Antibody substitutions against a MazEF toxin

The target is the mRNA-degrading endonuclease toxin of a Pseudonocardia MazEF toxin-antitoxin module (its residues carry no prefix): MSEIRRGDIRRYEPVLARPGQSLYRVVVSPDAFNQSASPIVLGLHVVDHDPGGLLAVQTGSGGWALIPSIEGVHKRRLGEIVGRLTAEEREAVDRALKAVLDLD

The starting antibody Fv (heavy chain H:, light chain L:, each numbered sequentially) is: VH: QVQLVQSGAEVKKPGASVKVSCRASGYTFTDYIIHWVRQAPGQGLEWMGWSNPDDGKTNYTQKFQGRVTLTTDTSINTAYMELSRLRPDDTAVYYCARIPPSDFLLPRLDPWGQGTLVTVSS VL: QSVLTQPPSASGSPGQSVTISCTGTSNNDLGLYVVSWYQHHPGKAPKLMIYENRRRPSGVPDRFSGSKSGNTASLTVSGLQAEDEADYYCNSRASGYKVVFGGGTKLTVL

The two are predicted to dock like this:
């Protein structure tokens, strides 16, 4: 298993499969956190449909990162890397997260 | 018994257009993205683009931008590839193939259509 | 348009193992994307043999295996059989929702 890094888009392996569930997550937590002893990273769902509006960032690897879907993701549920955000896409995700969470 | 069945071989003159059909059966057509790939004689596989029957969105390789149009007709579960301003080097076998949206980040084309030979000659 | 790098040919005798490589370019770093492999017999449709670097679809014999390390993916065919003689293509994603194939490897069974 490759080391989990910020901006990774990885396959998500759920405990229980649900219809319409996203099977991909983009890691948004910093690498110091990702590579710590914590069993969890912070991720966003990646979906195959444009949800419209300002709540998603399109990724060049495929799909849309859903900004409000930020959650703790257990490292054990993350599989192979399937893509990675570009630097520009990471900046867009960062700006969108700051806006949604009302941060400076 | 998931199948993609393509239209028959075509012979065209330079400057013409061709429209290849790809009829799907054995699955829910709108659940899968359709990719188009061609193989010219003596060449490898070349990706052309994809279309999503669910929302009508498309993506094309830069090489075919402006000459290719990918469409779908969900009433008859059929995808189409139209290539305009044909040149002799467009002579190739053209394939359709599908990929489920839930696996959209995986390059997992399965199944493929049988292929359609398009010959462009004066 | 970018093409992943494969050797143009490979060969082996029945019962042997053959490994076909696939190397990314500057625009298609395989360390960032998963790889699939297709078998193509002339006159037939291509067939998916490996996806997500090493997974086999149902119905593909376990003598086909895949791996990836850094910017290089590999397809290994063990227990080589006459029916394995075909062209083999690697395939990956590229930025902008695009897809790229390798140049193809003709596998000959001696």
């Amino acid at each position: 298993m490759s080391e989990i890094r910020r901006g990774d888009i990885r396959r998500y392996e759920p405990v229980l499969a649900r219809p319409g569930q996203s099977l991909y997550r983009v890691v948004v937590s910093p690498d110091a956190f990702n590579q710590s002893a914590s069993p969890i990273v912070l991720g966003l769902h990646v979906v195959d449909h444009d949800p419209g509006g300002l709540l998603a960032v399109q990724t060049g690897s495929g799909g849309w990162a859903l900004i409000p879907s930020i959650e703790g993701v257990h490292k054990r549920r993350l599989g192979e890397i399937v893509g990675r955000l570009t630097a520009e896409e990471r900046e867009a995700v960062d700006r969108a997260l700051k806006a949604v969470l009302d941060l400076d | 018994q998931v199948q993609l069945v393509q239209s028959g071989a075509e012979v065209k003159k330079p400057g013409a257009s061709v429209k290849v059909s790809c009829r799907a059966s054995g699955y829910t057509f709108t659940d899968y993205i359709i990719h188009w790939v061609r193989q010219a004689p003596g060449q490898g596989l070349e990706w052309m683009g994809w279309s999503n029957p669910d929302d009508g969105k498309t993506n094309y390789t830069q090489k075919f931008q402006g000459r290719v149009t990918l469409t779908t007709d969900t009433s008859i579960n059929t995808a189409y590839m139209e290539l305009s301003r044909l040149r002799p080097d467009d002579t190739a076998v053209y394939y359709c193939a599908r990929i489920p949206p839930s696996d959209f980040l995986l390059p997992r084309l399965d199944p493929w259509g049988q292929g359609t030979l398009v010959t462009v000659s004066s | 348009q970018s093409v992943l790098t494969q050797p143009p040919s490979a060969s082996g005798s029945p019962g042997q193992s053959v490994t076909i490589s696939c190397t990314g370019t500057s625009n298609n770093d395989l360390g960032l994307y998963v790889v699939s492999w297709y078998q193509h017999h002339p006159g037939k449709a291509p067939k998916l043999m490996i996806y997500e670097n090493r997974r086999r679809p149902s119905g593909v014999p376990d003598r086909f295996s895949g791996s990836k390390s850094g910017n290089t993916a590999s397809l290994t065919v063990s227990g080589l059989q006459a029916e394995d003689e075909a062209d083999y293509y690697c395939n990956s994603r590229a930025s902008g929702y695009k897809v790229v194939f390798g140049g193809g490897t003709k596998l000959t069974v001696l």

All structures and effects described here come from computer prediction, and none has been measured.

1. What does H:D103S, in CDR-H3, do to the starting design? Prediction: binding is reduced. The aspartate forms a salt bridge with the target's R11, whereas the serine mutant has no reliably placed complex. Serine is shorter and neutral, so the loss of the charge pair is a likely cause. The starting design is kept.

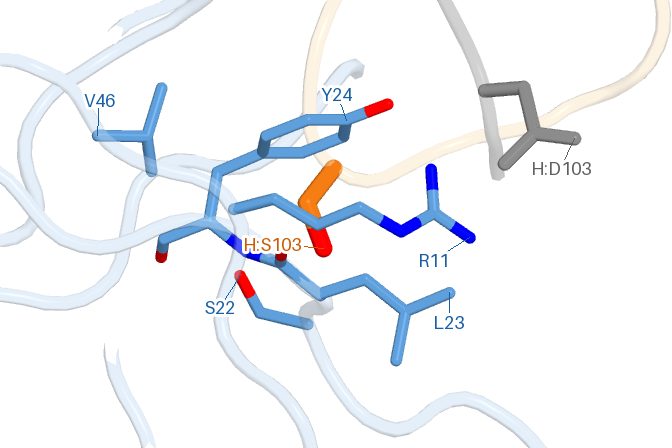
H:D103S is overlaid on the earlier design's pose near target R11, L23 and Y24, with the old side chain in gray, the new one in orange and target residues in blue. Only one of the repeated predictions is pictured each time, with dashes for its possible hydrogen bonds; the description keeps to bonds found in a majority of the models.

2. How does the pair L:N53W in CDR-L2 and L:Y97Q in CDR-L3 fare? Prediction: the mutant ranks worse than the starting design. L:N53 only grazes E80, while L:Y97 packs against Q58 and G62 and hydrogen bonds to Q58 and the backbone of T59 and G63. The mutant's placement is uncertain. Tryptophan adds bulk and glutamine removes an aromatic surface, so either could be responsible. Neither is carried forward.

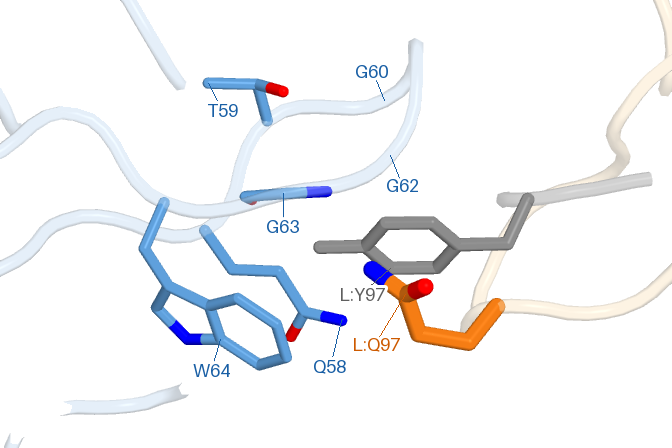
L:Y97Q is shown with target Q58, T59, G60, G62, G63 and W64.

3. What follows from H:S102A in CDR-H3? Prediction: binding is improved. The serine makes only glancing contact with L23 and Y24, while the alanine's backbone hydrogen bonds to Y24. A methyl group cannot make that bond itself, so removing the hydroxyl may let the loop settle in a more suitable position. This mutant becomes the best design so far.

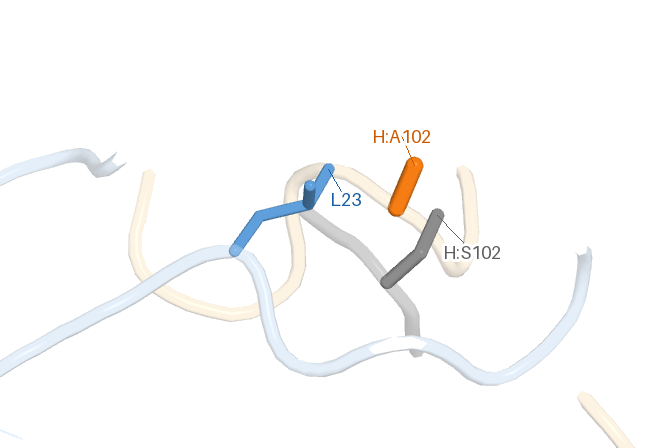
H:S102A is shown beside target L23.

4. What is the effect of L:Y97E on this new background? Prediction: binding is sharply reduced. Here the tyrosine lies against Q58, T59 and G62, with hydrogen bonds to Q58 and the backbone of T59 and G60. With glutamate, the model finds no dependable binding arrangement. At this stage the design may rely on the ring's broad contact with that stretch of the target, so the tyrosine stays.

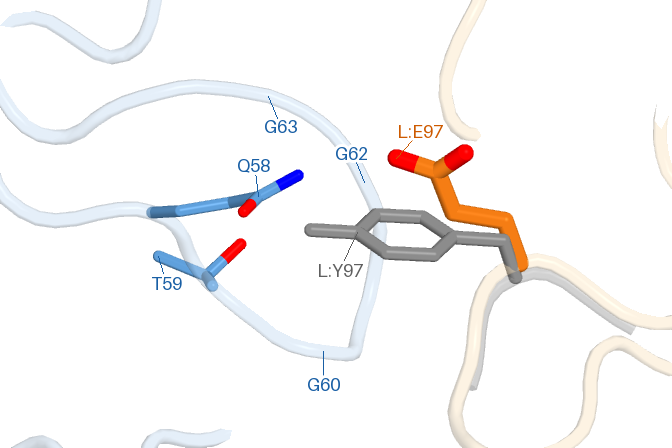
L:Y97E is shown with target Q58, T59, G60, G62 and G63.

5. What happens with L:R55K in CDR-L2? Prediction: the mutant ranks far worse than the best design so far. The arginine forms a salt bridge with E13 while sitting close to the positively charged R11. Lysine retains the charge, yet the complex can no longer be placed with confidence. Arginine's longer reach and flat guanidinium group, which can donate several hydrogen bonds, may be what suits E13. The substitution is dropped.

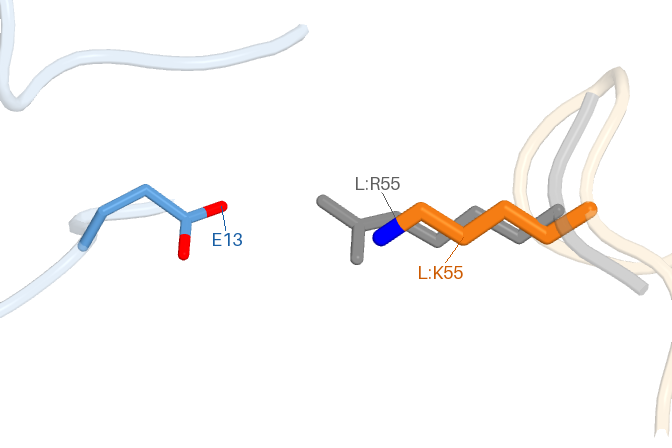
L:R55K is shown beside target E13.

6. How does the design respond to H:F104Y in CDR-H3? Prediction: the substitution greatly diminishes binding. The phenylalanine rests against Y24, V46, V47 and D48, a patch with considerable nonpolar surface. Tyrosine adds just a hydroxyl, but leaves the pose unresolved. That group may lack room, or may be shielded from water without finding a hydrogen-bond partner. Phenylalanine is retained.

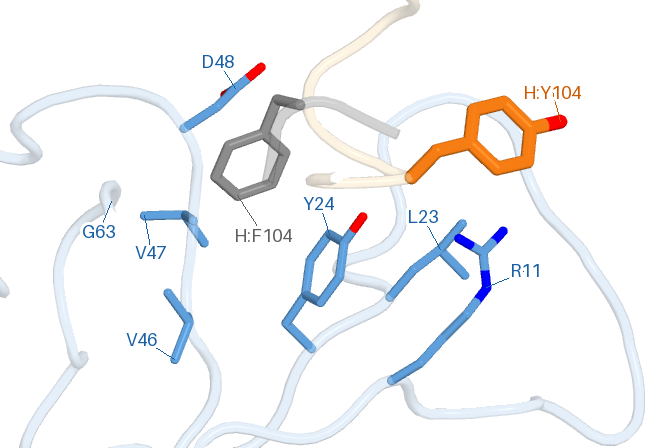
H:F104Y is overlaid on the earlier design's pose among target Y24, V46, V47, D48 and G63.

7. What about H:L105D, the next position in that loop? Prediction: binding is much reduced. The leucine packs against Y24, G62 and V82, and the aspartate mutant yields no trustworthy complex. None of these neighbours offers a positive charge, so aspartate probably pays to shed its water while also giving up leucine's hydrophobic contact. The best design so far still carries only H:S102A.

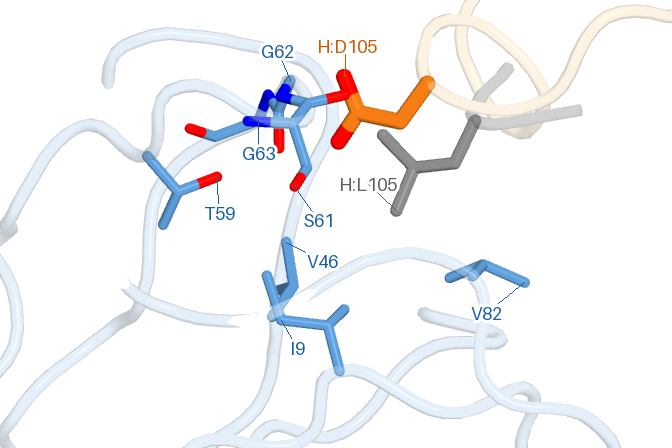
H:L105D is overlaid on the earlier design's pose near target I9, V46, G62, G63 and V82.

8. Where does L:Y33F, in CDR-L1, rank? Prediction: it ranks far worse than the best design so far. The tyrosine packs against G83, and with phenylalanine the antibody's position on the target becomes uncertain. The ring is preserved and no hydrogen bond from the hydroxyl to the target is seen, so the contacts do not explain the drop. Tyrosine remains.

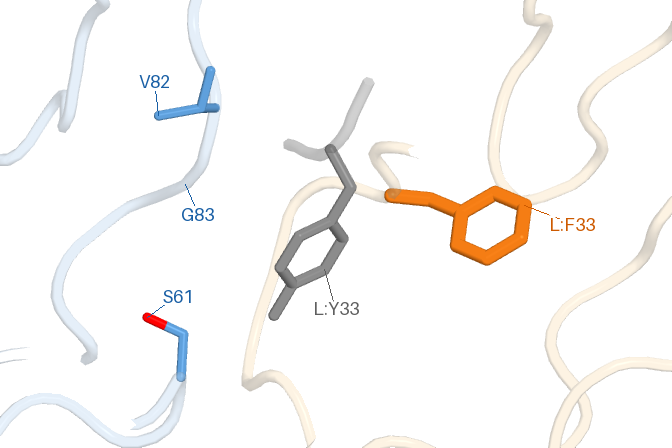
L:Y33F is shown with target S61, V82 and G83.

9. What does H:P101R do in CDR-H3? Prediction: it boosts binding. The proline scarcely reaches D48, whereas the long, positive arginine forms a salt bridge with it. Elsewhere, H:F104 gains contact with G63 and L:V34 with E80, while L:E52 comes near the similarly charged E13. L:Y33 loses its packing on G83, and L:Y97 loses its packing on Q58 and its bond to the T59 backbone. The new charge pair plausibly outweighs these costs, and H:P101R joins H:S102A in the best design so far.

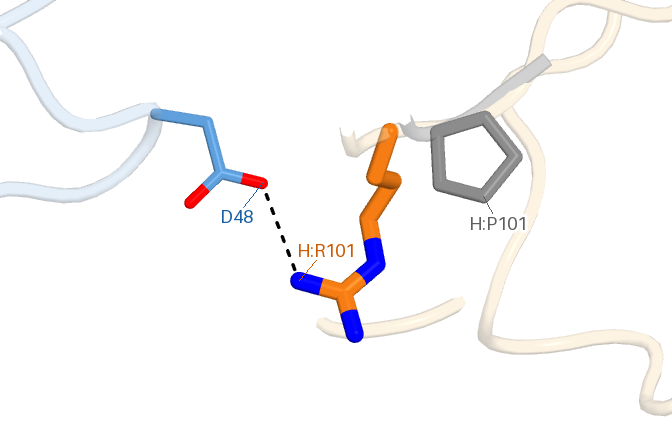
H:P101R is shown beside target D48.

10. How does H:L106V, also in CDR-H3, compare? Prediction: the mutant ranks better. Leucine and valine both merely brush R11, Y24 and V82. The difference appears nearby, where the backbones of H:D103 and H:F104 gain hydrogen bonds to Y24. The shorter, beta-branched valine may therefore act by shaping the loop. It is carried forward alongside H:P101R and H:S102A.

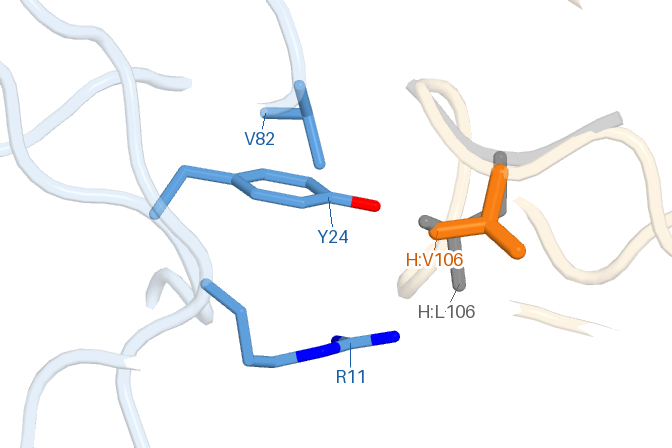
H:L106V is shown with target R11, Y24 and V82.

11. What comes of L:G31V in CDR-L1? Prediction: binding is essentially unchanged. Glycine has only marginal contact with I81, and the same holds for valine. The added nonpolar side chain seems to find little to pack against at this edge of the interface. The best design so far keeps its glycine.

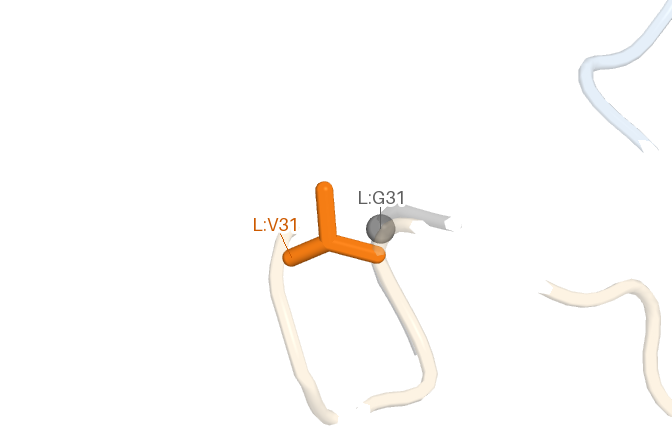
L:G31V is shown with no target residue close enough to be drawn.

12. How does L:N53H in CDR-L2 perform? Prediction: binding is strongly reduced. The asparagine now hydrogen bonds to E80, while histidine only packs against it. H:F104 also loses its backbone bond to Y24, and L:V34 its contact with E80. New packing of L:Y33 on S61 and L:Y97 on G63 apparently cannot compensate, nor can the separation of L:E52 from E13. The compact amide probably fits beside E80 better than a ring does, and asparagine stays.

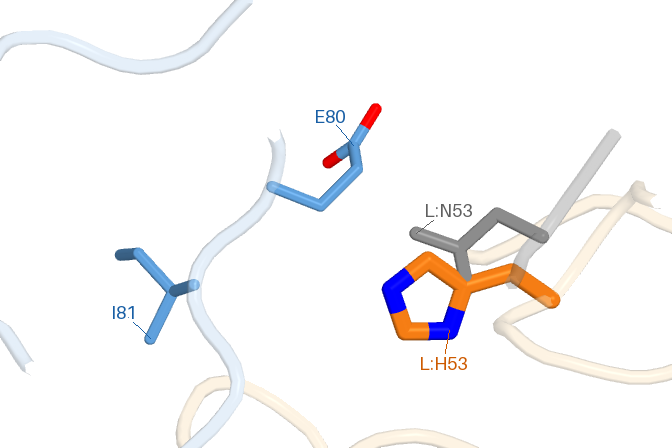
L:N53H is shown beside target E80 and I81.

13. What results from combining H:D55Y in CDR-H2 with L:Y97E in CDR-L3? Prediction: binding is improved. H:D55 has no consistent contact with the target, but the larger, aromatic tyrosine reaches H49 and packs against it. At L:97, glutamate keeps the packing on G62 and exchanges tyrosine's hydrogen bond to Q58 for one to the G63 backbone. H:F104 loses its backbone bond to Y24.

L:Y97E alone ranked far worse in mutant 4, but L:Y97 has since lost several contacts, so replacing it may now cost less. H:D55Y could also be offsetting a penalty. Neither substitution is tested alone on this background, so the credit belongs to the pair, and both enter the best design so far.

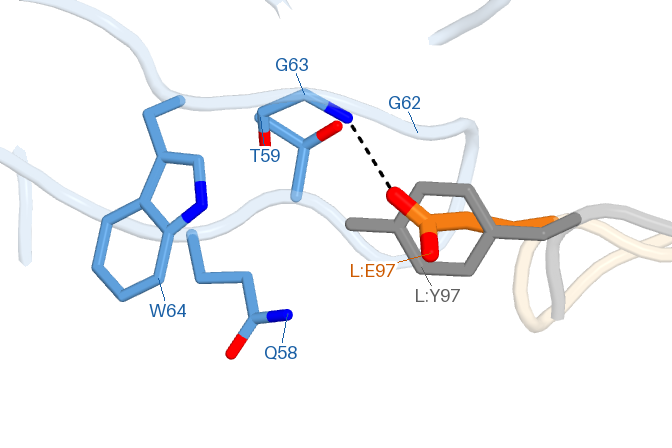
L:Y97E is shown with target Q58, T59, G62, G63 and W64.

14. What is the outcome of L:V34L in CDR-L1? Prediction: the mutant ranks much worse. Valine packs against V82, and leucine touches both V82 and E80. L:L32 gains contact with I81, and L:R55 moves away from the like charge of R11. However, L:E52 loses its packing on E80 and L:N53 its hydrogen bond to it. The longer side chain may crowd CDR-L2 away from E80, so extra nonpolar contact comes at the expense of a polar one. Valine is kept.

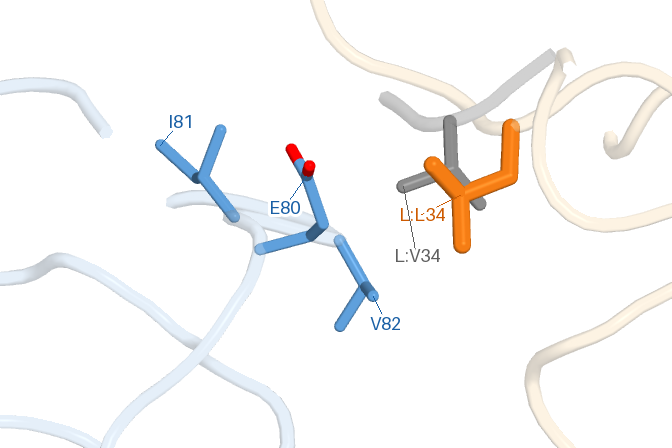
L:V34L is shown with target E80, I81 and V82.

15. What does H:F104L do in CDR-H3? Prediction: it markedly diminishes binding. The phenylalanine spans Y24, V46, V47, D48 and G63, while the leucine mutant gives no credible docking arrangement. Leucine is hydrophobic too, but smaller and not flat. Together with H:F104Y, this suggests that the site selects for the shape of an unsubstituted aromatic ring. The substitution is not adopted.

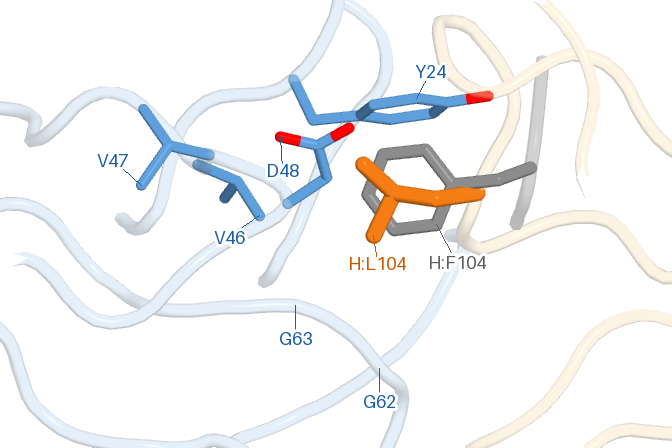
H:F104L is shown among target Y24, V46, V47, D48, G62 and G63.

The best design overall is mutant 13, which carries H:D55Y, H:P101R, H:S102A, H:L106V and L:Y97E. It ranks far better than the starting design, and its interface is predicted with confidence.

Its sequence is: VH: QVQLVQSGAEVKKPGASVKVSCRASGYTFTDYIIHWVRQAPGQGLEWMGWSNPDYGKTNYTQKFQGRVTLTTDTSINTAYMELSRLRPDDTAVYYCARIPRADFLVPRLDPWGQGTLVTVSS VL: QSVLTQPPSASGSPGQSVTISCTGTSNNDLGLYVVSWYQHHPGKAPKLMIYENRRRPSGVPDRFSGSKSGNTASLTVSGLQAEDEADYYCNSRASGEKVVFGGGTKLTVL

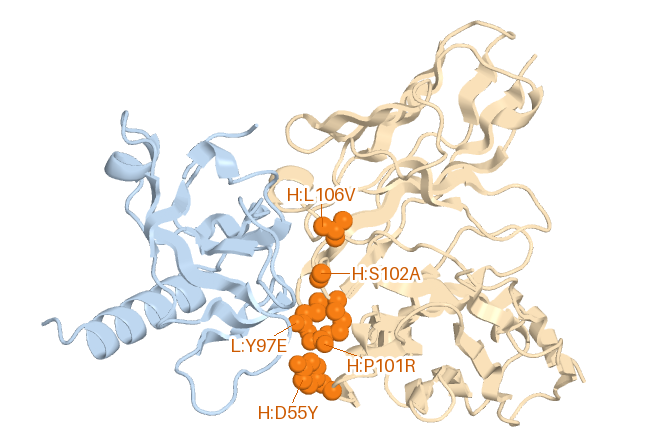
The whole final complex is shown with the target in pale blue, the binder in pale orange and the side chains that differ from the start as orange spheres.

Against this target, the predictions favor a hydrophobic CDR-H3 tip flanked by complementary charges. H:F104 covers Y24 and V46 to D48, and H:L105 lies against Y24, G62 and V82. Beside them, an acid at H:103 pairs with R11 and an arginine at H:101 with D48. Alanine at H:102 and valine at H:106 seem to help the loop backbone hydrogen bond to Y24.

On the light chain, the predictions favor keeping L:Y33 against S61 and G83, a compact valine at L:34 against V82, asparagine at L:53 for E80 and arginine at L:55 for E13. Salt bridges from L:E52 to R11 and L:R54 to E80, and the backbone bond from L:L32 to G83, also appear in the final model, though these positions are untested. Glutamate at L:97 is supported only together with tyrosine at H:55, which reaches H49.

The predictions argue against removing the charge at H:103, putting an acid at H:105, or placing bulkier residues at L:34 or L:53. Even conservative substitutions at H:104, L:33 and L:55 are predicted to diminish binding greatly, so this surface appears to demand particular side-chain shapes as well as suitable charge and polarity.